The target is protein-L-isoaspartate O-methyltransferase from an unclassified Frankia.

Target sequence: MPASTQASIALLHTAMVDLVLAKEPVSAPVVAALRAVPRDLFLPDAGTEEAYKDDAVVTKWDVYGAPLSAVSRPSTVAATLEQLRVEPGQRILEIGSGGYTAALLAELTGPTGHVTTIDIDQSVVHRTHACLDKAGYTDVTALINDGYFGFPLRAPYDRLRR

Starting minibinder sequence: MKFILNKKELEEFLKLFGLKFVSEVEDPNYEYEVEIFPQDDGDSFILKISDQDKNIVVINFKFES

Here is the predicted structure of the unmutated complex.
């Protein structure tokens, strides 16, 4: 990867965070998470400029061209993370994020927490898993699931198989 | 909006959204916190469901019209 390409991605990433800060009241932990997570790695089929715009990016379409899956716009994600009041050590199961929000949650919950992301669509889960691995979020669990879950969330794949 | 539910109440609540719930907790008075965040688009909301042991479920729902 040429050094000039990495510098361009870093500039786009910084600009995205600055734009979110201009739009949303976000706390220092959420800002730090936004700076840490490489959004473009969750959008491998998009151009890097498109990945870092404050827009949702569709990631899967049906046979008629209608959107089936998307990664939400950065400012919306940031506002959601503020609403959730995420704390270190929480164990979070989230549904249908495409991986980007799951990675942000992993930054917020830290090394003592855990994030599981689920979707009913096998192709979405496989894509999510691949993106998380590439971005270095190997501790996030991605599972196929039809909305079945249990408390506590200790071994989600054993409890979520149904 | 925030409210407290026991296990049976939470099971009934989640059925309204087509969700299935299981808990290893035997105490019928064990409490779960449910928080609902309507979103600015008017078409969606987020459910946050918390137990007493730092387990959180986050679900984004879209209203169908």
């Amino acid at each position: 990867m040429p050094a000039s390409t990495q510098a361009s991605i870093a500039l786009l990433h910084t600009a995205m965070v600055d734009l979110v800060l201009a739009k949303e009241p976000v706390s220092a932990p959420v800002v730090a998470a936004l700076r840490a997570v490489p959004r473009d790695l969750f959008l491998p089929d998009a151009g890097t400029e498109e990945a870092y715009k404050d827009d949702a990016v569709v990631t899967k379409w049906d046979v008629y061209g209608a959107p089936l899956s998307a990664v939400s716009r950065p400012s919306t994600v940031a506002a959601t993370l503020e609403q959730l009041r995420v704390e270190p050590g929480q164990r979070i199961l989230e549904i249908g994020s495409g991986g980007y929000t799951a990675a942000l949650l992993a930054e917020l919950t830290g090394p003592t927490g855990h994030v599981t992301t689920i979707d009913i669509d096998q192709s979405v889960v496989h894509r999510t898993h691949a993106c998380l691995d590439k971005a270095g979020y190997t501790d996030v669990t991605a599972l196929i699931n039809d909305g079945y879950f249990g408390f506590p969330l200790r071994a989600p794949y054993d409890r979520l198989r149904r | 909006m925030k409210f407290i539910l026991n296990k049976k109440e939470l099971e009934e609540f989640l059925k309204l959204f087509g969700l299935k719930f299981v808990s290893e907790v035997e105490d019928p008075n064990y409490e779960y916190e449910v928080e609902i965040f309507p979103q600015d688009d008017g078409d969606s909301f987020i459910l946050k469901i918390s137990d007493q042991d730092k387990n959180i479920v986050v679900i984004n729902f879209k209203f169908e019209s």

Every structure and binding outcome here is a computed prediction, not a measurement.

## Candidate 1

Q: What does Ile56Met/Asn60Tyr, in the binder's fifth strand, do to the starting design?

A: The pair is predicted to stabilize the complex. Asn60 has no steady partner, whereas Tyr60 hydrogen-bonds to target Glu94, lies against Gly96 and Ser97, and extends the backbone pairing with Ile95. Met56 keeps its backbone bonds to target Arg91 and Leu93 and its contact with Ile92, but leaves Gln90. The tyrosine's contacts suggest a reason for the gain, though neither substitution is tested alone. This candidate becomes the template, the design to which further changes are made and compared.

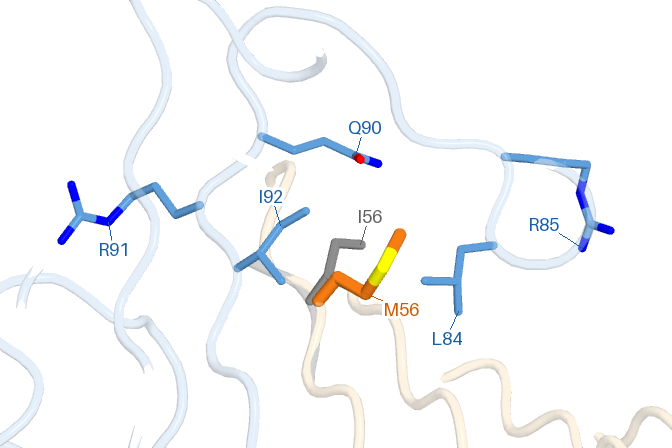
Ile56Met near target Leu84, Gln90 and Ile92, with the old side chain gray, the new one orange and target residues blue. Throughout, dashed lines are the polar contacts of just the one model drawn; the text counts only contacts that most of the models share.

## Candidate 2

Q: How does the template respond to Lys20Thr/Asp51Val, in the second strand and a loop?

A: The complex is predicted to be strongly destabilized. Lys20 rests on target Tyr148 and pairs with the backbone of Phe149, but Thr20 pairs with target Arg161 as the binder shifts. Binder position 51 trades target Phe151 for Leu153, and binder Leu14 and Phe21 both lose target Phe149. The template stays.

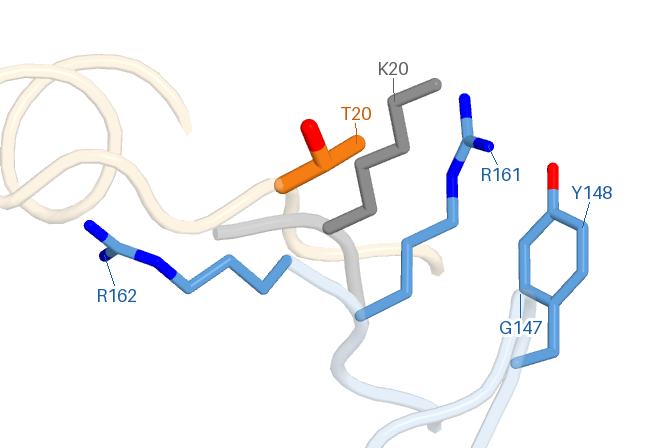
Lys20Thr with target Gly147, Tyr148, Arg161 and Arg162.

## Candidate 3

Q: What follows from Lys48Gly/Val58Gln, in the binder's fourth and fifth strands?

A: These substitutions are predicted to destabilize the complex greatly, and the binder cannot be placed reliably. In the template both residues touch target Leu84, and Lys48 also hydrogen-bonds to its backbone. Removing one side chain and making the other polar plausibly deprives that leucine of nonpolar cover. Neither is kept.

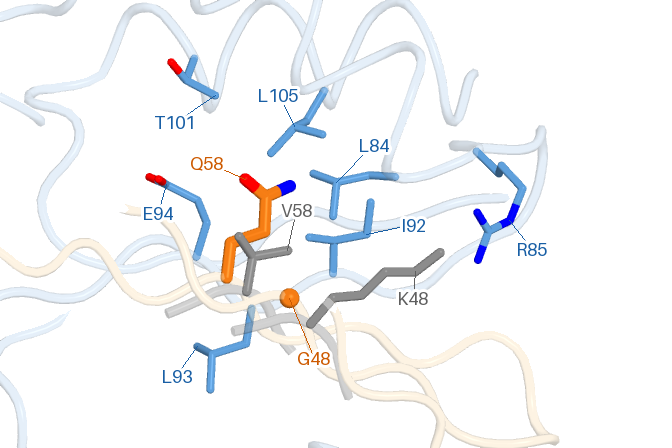
Lys48Gly/Val58Gln with target Leu84, Arg85, Ile92 and Leu93.

## Candidate 4

Q: Glu24Pro/Lys54Pro/Tyr60His alters two binder loop positions and the fifth strand. What is the result?

A: A large destabilization is predicted, with no dependable arrangement of the two chains. Template Glu24 and Lys54 make backbone hydrogen bonds to target Phe151 and Arg91, respectively. Proline lacks an amide hydrogen and restricts the backbone, so it may disrupt that pairing, while histidine may fill the tyrosine's site poorly. The template is unchanged.

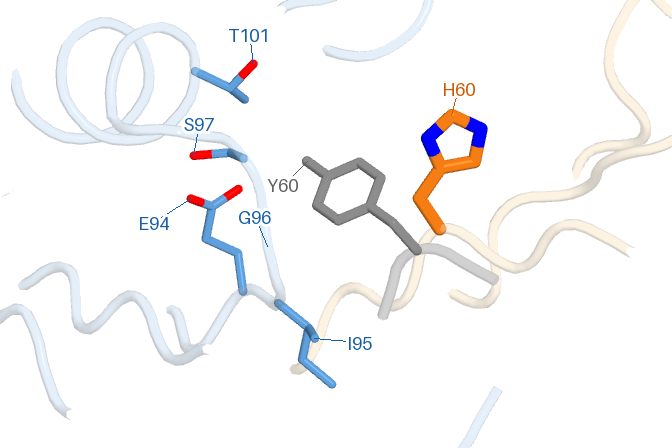
Tyr60His beside target Glu94, Ile95, Gly96 and Ser97.

## Candidate 5

Q: How does the binder fare with the charge changes Lys2Asn/Glu24Arg/Lys48Ala?

A: The set is predicted to destabilize the complex and is dropped. Removing the two strand lysines should ease repulsion from target Arg85, but Ala48 hardly reaches target Leu84. Loop residue Arg24 meets target Tyr157 and Asp158 instead of Phe151 and Pro152, and the displaced binder loses contacts along target Gly147 to Phe149. These losses appear to outweigh any electrostatic relief.

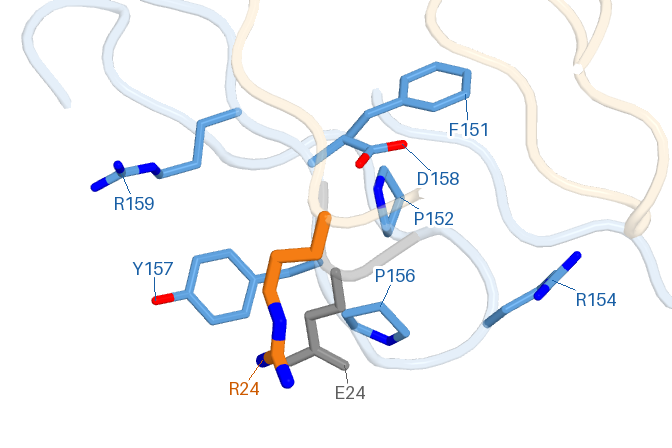
Glu24Arg with target Phe151, Pro152, Tyr157 and Asp158.

## Candidate 6

Q: What is the effect of Glu24Asp/Ile49Lys/Ile59Leu on the template?

A: It is predicted to destabilize the complex severely, so the template stands. In the fourth strand, Ile49 contacts target Phe151, while Lys49 finds no lasting partner. The binder moves, and its shorter Asp24 pairs with target Tyr157 rather than Phe151. Leu59 preserves the fifth strand's contact with target Ile95. A charge probably suits the aromatic surface poorly, though its effect is not isolated.

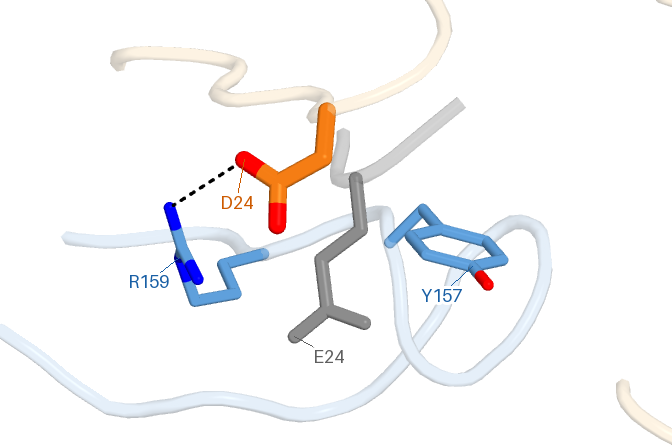
Glu24Asp near target Tyr157 and Arg159, with the old binder laid onto the new pose.

## Candidate 7

Q: What happens with Lys48Phe/Ile59Gly/Tyr60Arg, in the binder's last two strands?

A: The prediction is a much less stable complex. Phe48 lies against target Thr80, Gln83 and Leu84 but lacks the lysine's hydrogen bond. Gly59 only grazes target Ile95, and Arg60 loses the tyrosine's contacts with target Glu94, Gly96 and Ser97. Flexible glycine may also loosen the strand. Binder neighbors gain some contacts, but nothing is carried forward.

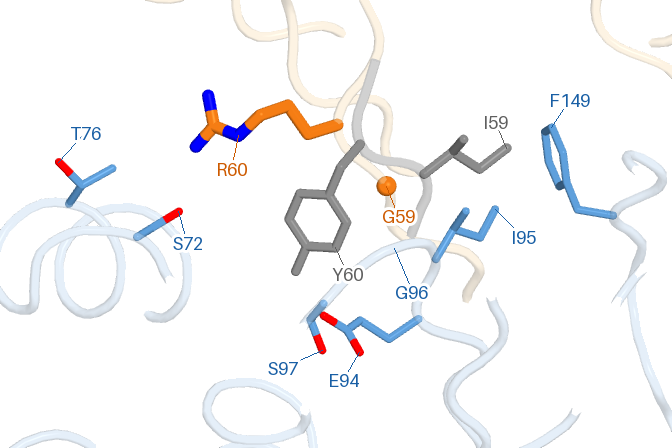
Ile59Gly/Tyr60Arg with target Ser72, Thr76 and Glu94 through Ser97.

## Candidate 8

Q: How does Lys20Gln/Glu33Ser/Asn55Lys, spread over three binder strands, compare with the template?

A: It is predicted to destabilize the complex. Asn55 fits against target Phe151, Pro152 and Leu153 and bonds to the last one's backbone. Lys55 merely brushes target Arg91, whose like charge may repel it. Gln20 loses target Tyr148 and Phe149, while binder position 33 has no steady contact either way. The template remains.

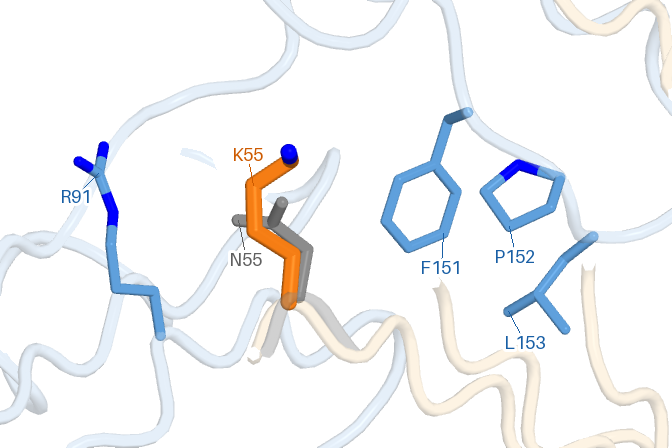
Asn55Lys among target Arg91, Phe151, Pro152 and Leu153.

## Candidate 9

Q: What comes of Leu19Phe/Lys20Arg/Phe37Leu, in a binder loop and the second and third strands?

A: Together they are predicted to stabilize the complex. Phe19 reaches target Ile95 in place of Gly147 and Phe149, Arg20 has no steady partner in this model, and Leu37 keeps target Gln83. These local changes do not readily explain the gain. New hydrogen bonds from binder Gln39 and Asp40 to target Thr80 and Thr76, respectively, may help, although Asp40 also nears the target's negative Glu24. All three substitutions enter the template.

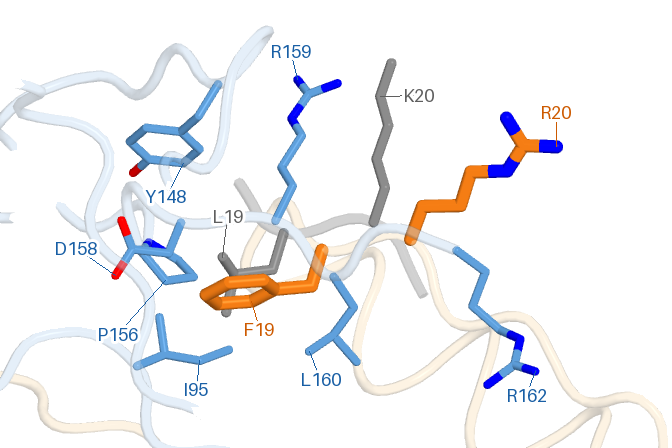
Leu19Phe/Lys20Arg with target residues including Ile95 and Tyr148.

## Candidate 10

Q: Phe19Tyr/Asp40Asn/Ile46Val changes two binder loops and the fourth strand. How does it fare?

A: This combination is predicted to stabilize the complex and becomes the template. Tyr19 retains target Ile95 and adds Gly147 and Phe149. Neutral Asn40 still bonds to target Thr76 and now also to the target's Glu24, plausibly turning a repulsion into an attraction. The smaller Val46 largely withdraws from target Thr80, so not every substitution necessarily helps.

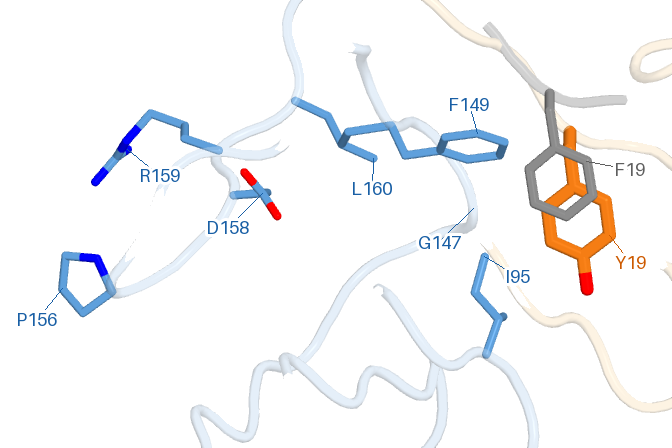
Phe19Tyr with target Ile95, Gly147 and Phe149.

## Candidate 11

Q: What do the binder strand substitutions Val22Leu/Tyr32Met/Val57Gln do?

A: They are predicted to destabilize the complex and are not kept. Val57 sits among target Leu93, Ile95, Phe149 and Phe151. Gln57 bonds to the backbone of target Gly150 but loses Ile95 and Phe149, suggesting that an amide fits this greasy patch less well. Leu22 switches backbone pairing from target Phe149 to Gly150, while Met32 still touches target Phe151.

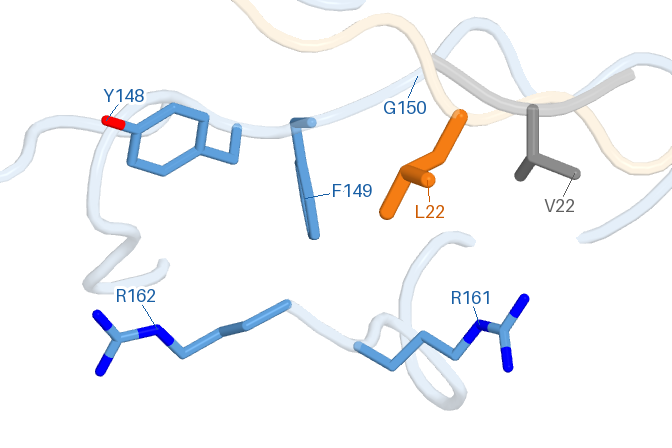
Val22Leu beside target Tyr148, Phe149 and Gly150.

## Candidate 12

Q: Where does Glu24Asp/Glu35Pro/Val46Tyr leave the binder?

A: Its complex is predicted to be sharply destabilized. Pro35 removes a salt bridge to target Arg85 and may distort the third strand. In the shifted binder, Asp24 contacts target Tyr157, giving up the glutamate's backbone bond to Phe151 and salt bridge to Arg154. Tyr46 gains contacts with target Thr80, Gln83 and Leu84, apparently too little to compensate. The template holds.

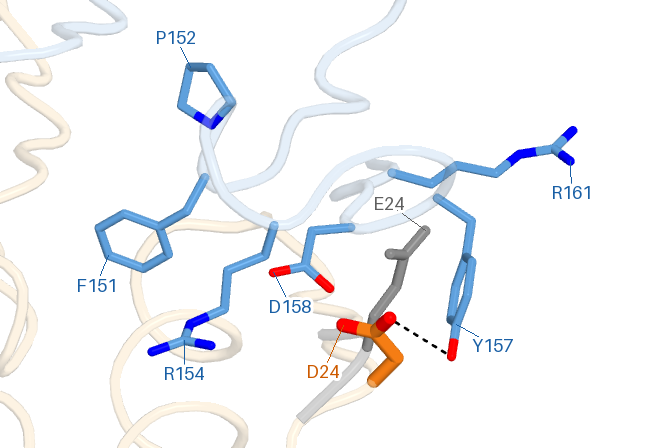
Glu24Asp with target Phe151, Pro152, Arg154 and Tyr157.

## Candidate 13

Q: What about Leu14Tyr/Gln39Met/Asn55Asp, in the binder's helix, a loop and the fifth strand?

A: Destabilization is predicted, and the template is retained. Met39 touches target Thr76 but loses the glutamine's hydrogen bonds to Thr80 and Gln83. Asp55 forms salt bridges with target Arg91 and Arg154 while leaving Phe151, Pro152 and Leu153. Tyr14 stays on target Phe149. The new charge pairs seem not to repay the lost packing and hydrogen bonds.

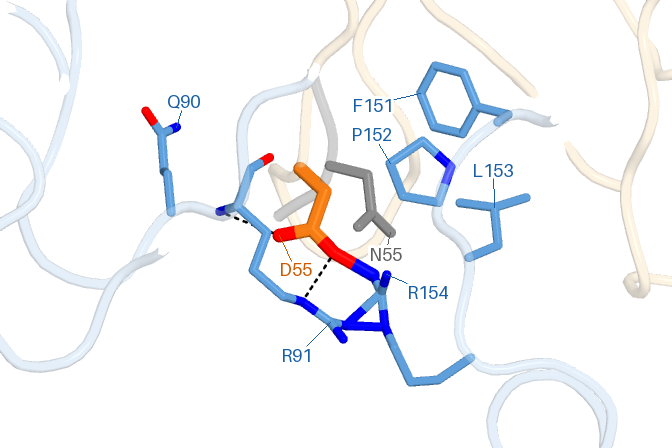
Asn55Asp with target Arg91 and Phe151 through Arg154.

## Candidate 14

Q: How does the template take Arg20Lys/Met56Ile/Tyr60Lys?

A: The substitutions are predicted to destabilize the complex. In the current template, Arg20 forms a salt bridge with target Asp146; Lys20 loses it but keeps the backbone pairing. Ile56 touches target Gln90 instead of Leu84. Lys60 bonds to target Ser72 and abandons Glu94 through Ser97, a stretch that may prefer a broad ring. None is adopted.

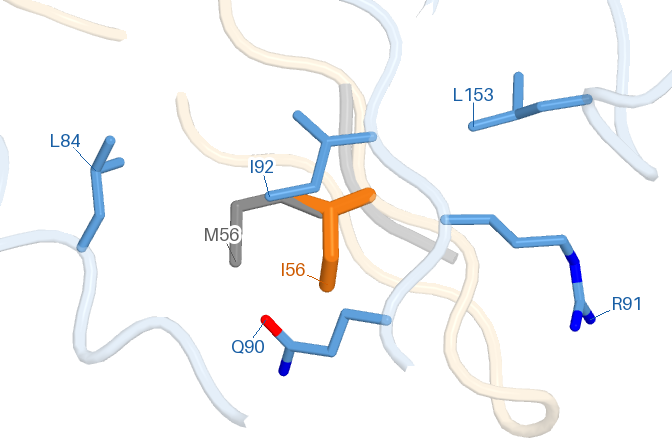
Met56Ile near target Leu84, Gln90 and Ile92.

## Candidate 15

Q: What results from Leu14Met/Asp41Asn/Met56Asp in the binder?

A: The complex is predicted to become far less stable. Asp56 keeps the strand pairing and bonds to target Gln90 but loses Leu84 and Ile92, and a charge beside those nonpolar residues is probably costly. Loop residue Asn41 lets go of target Thr76, while Met14 still meets target Phe149. The template does not change.

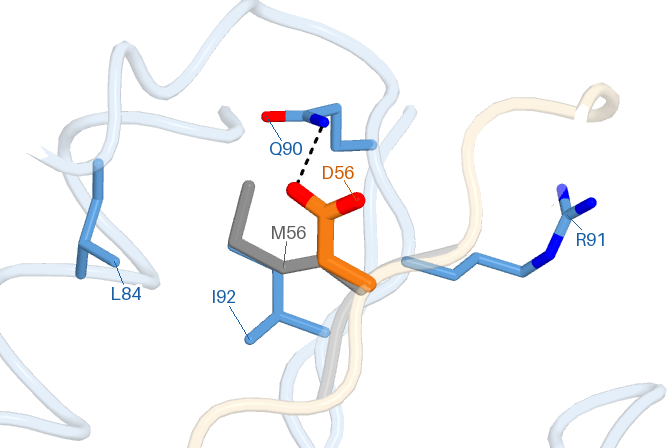
Met56Asp with target Leu84, Gln90, Arg91 and Ile92.

## Candidate 16

Q: What does Arg20Tyr/Leu37His/Tyr60Asn do to the template?

A: It is predicted to destabilize the complex and is set aside. Tyr20 keeps the backbone pairing but cannot form the salt bridge to target Asp146. Asn60 bonds to target Ile95 and touches Gly96, yet loses Glu94 and Ser97. His37 maintains contact with target Gln83. With the backbone bonds at these positions intact, lost side-chain contacts are the likelier cause.

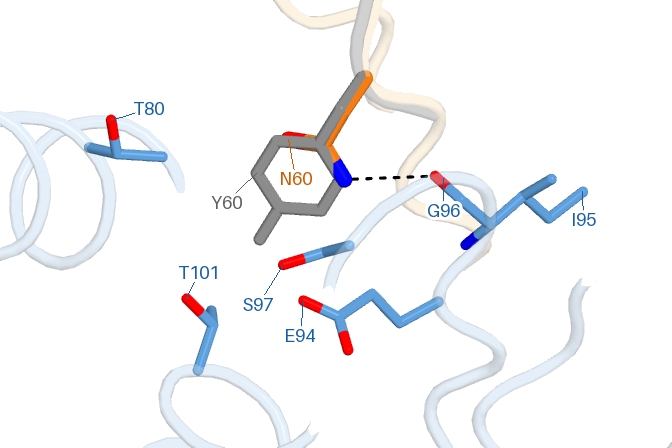
Tyr60Asn beside target Glu94, Ile95, Gly96 and Ser97.

## What the target favors

The best design is candidate 10, predicted to form a far more stable complex than the starting binder. It carries Leu19Tyr/Lys20Arg/Phe37Leu/Asp40Asn/Ile46Val/Ile56Met/Asn60Tyr.

Final sequence: MKFILNKKELEEFLKLFGYRFVSEVEDPNYEYEVEILPQNDGDSFVLKISDQDKNMVVIYFKFES

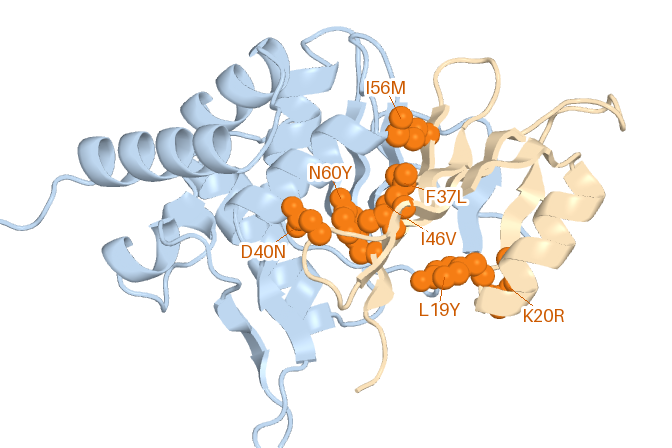
The whole final complex, with the target pale blue, the binder pale orange and side chains that differ from the start as orange spheres.

Because the substitutions come in groups, preferences at single positions are inferences. The predictions favor a binder whose fifth strand pairs with the target backbone from Arg91 to Ile95, and whose second strand pairs from Gly147 to Phe151. They favor nonpolar side chains at binder positions 49 and 56 to 59, covering target Leu84, Ile92, Leu93, Ile95, Phe149 and Phe151, with tyrosines at binder positions 19 and 60.

Around that core, the favored polar groups match their neighbors. Binder Arg20, Glu24 and Glu35 meet target Asp146, Arg154 and Arg85, respectively. Neutral amides at binder positions 39, 40 and 55 supply hydrogen bonds, and binder Lys48 reaches target Leu84 despite the positive charge nearby.

The predictions disfavor combinations that put charged or polar groups into the nonpolar core, introduce glycine or proline into the interface strands and adjoining loops, or replace binder Glu24, Lys48, Asn55 or Tyr60.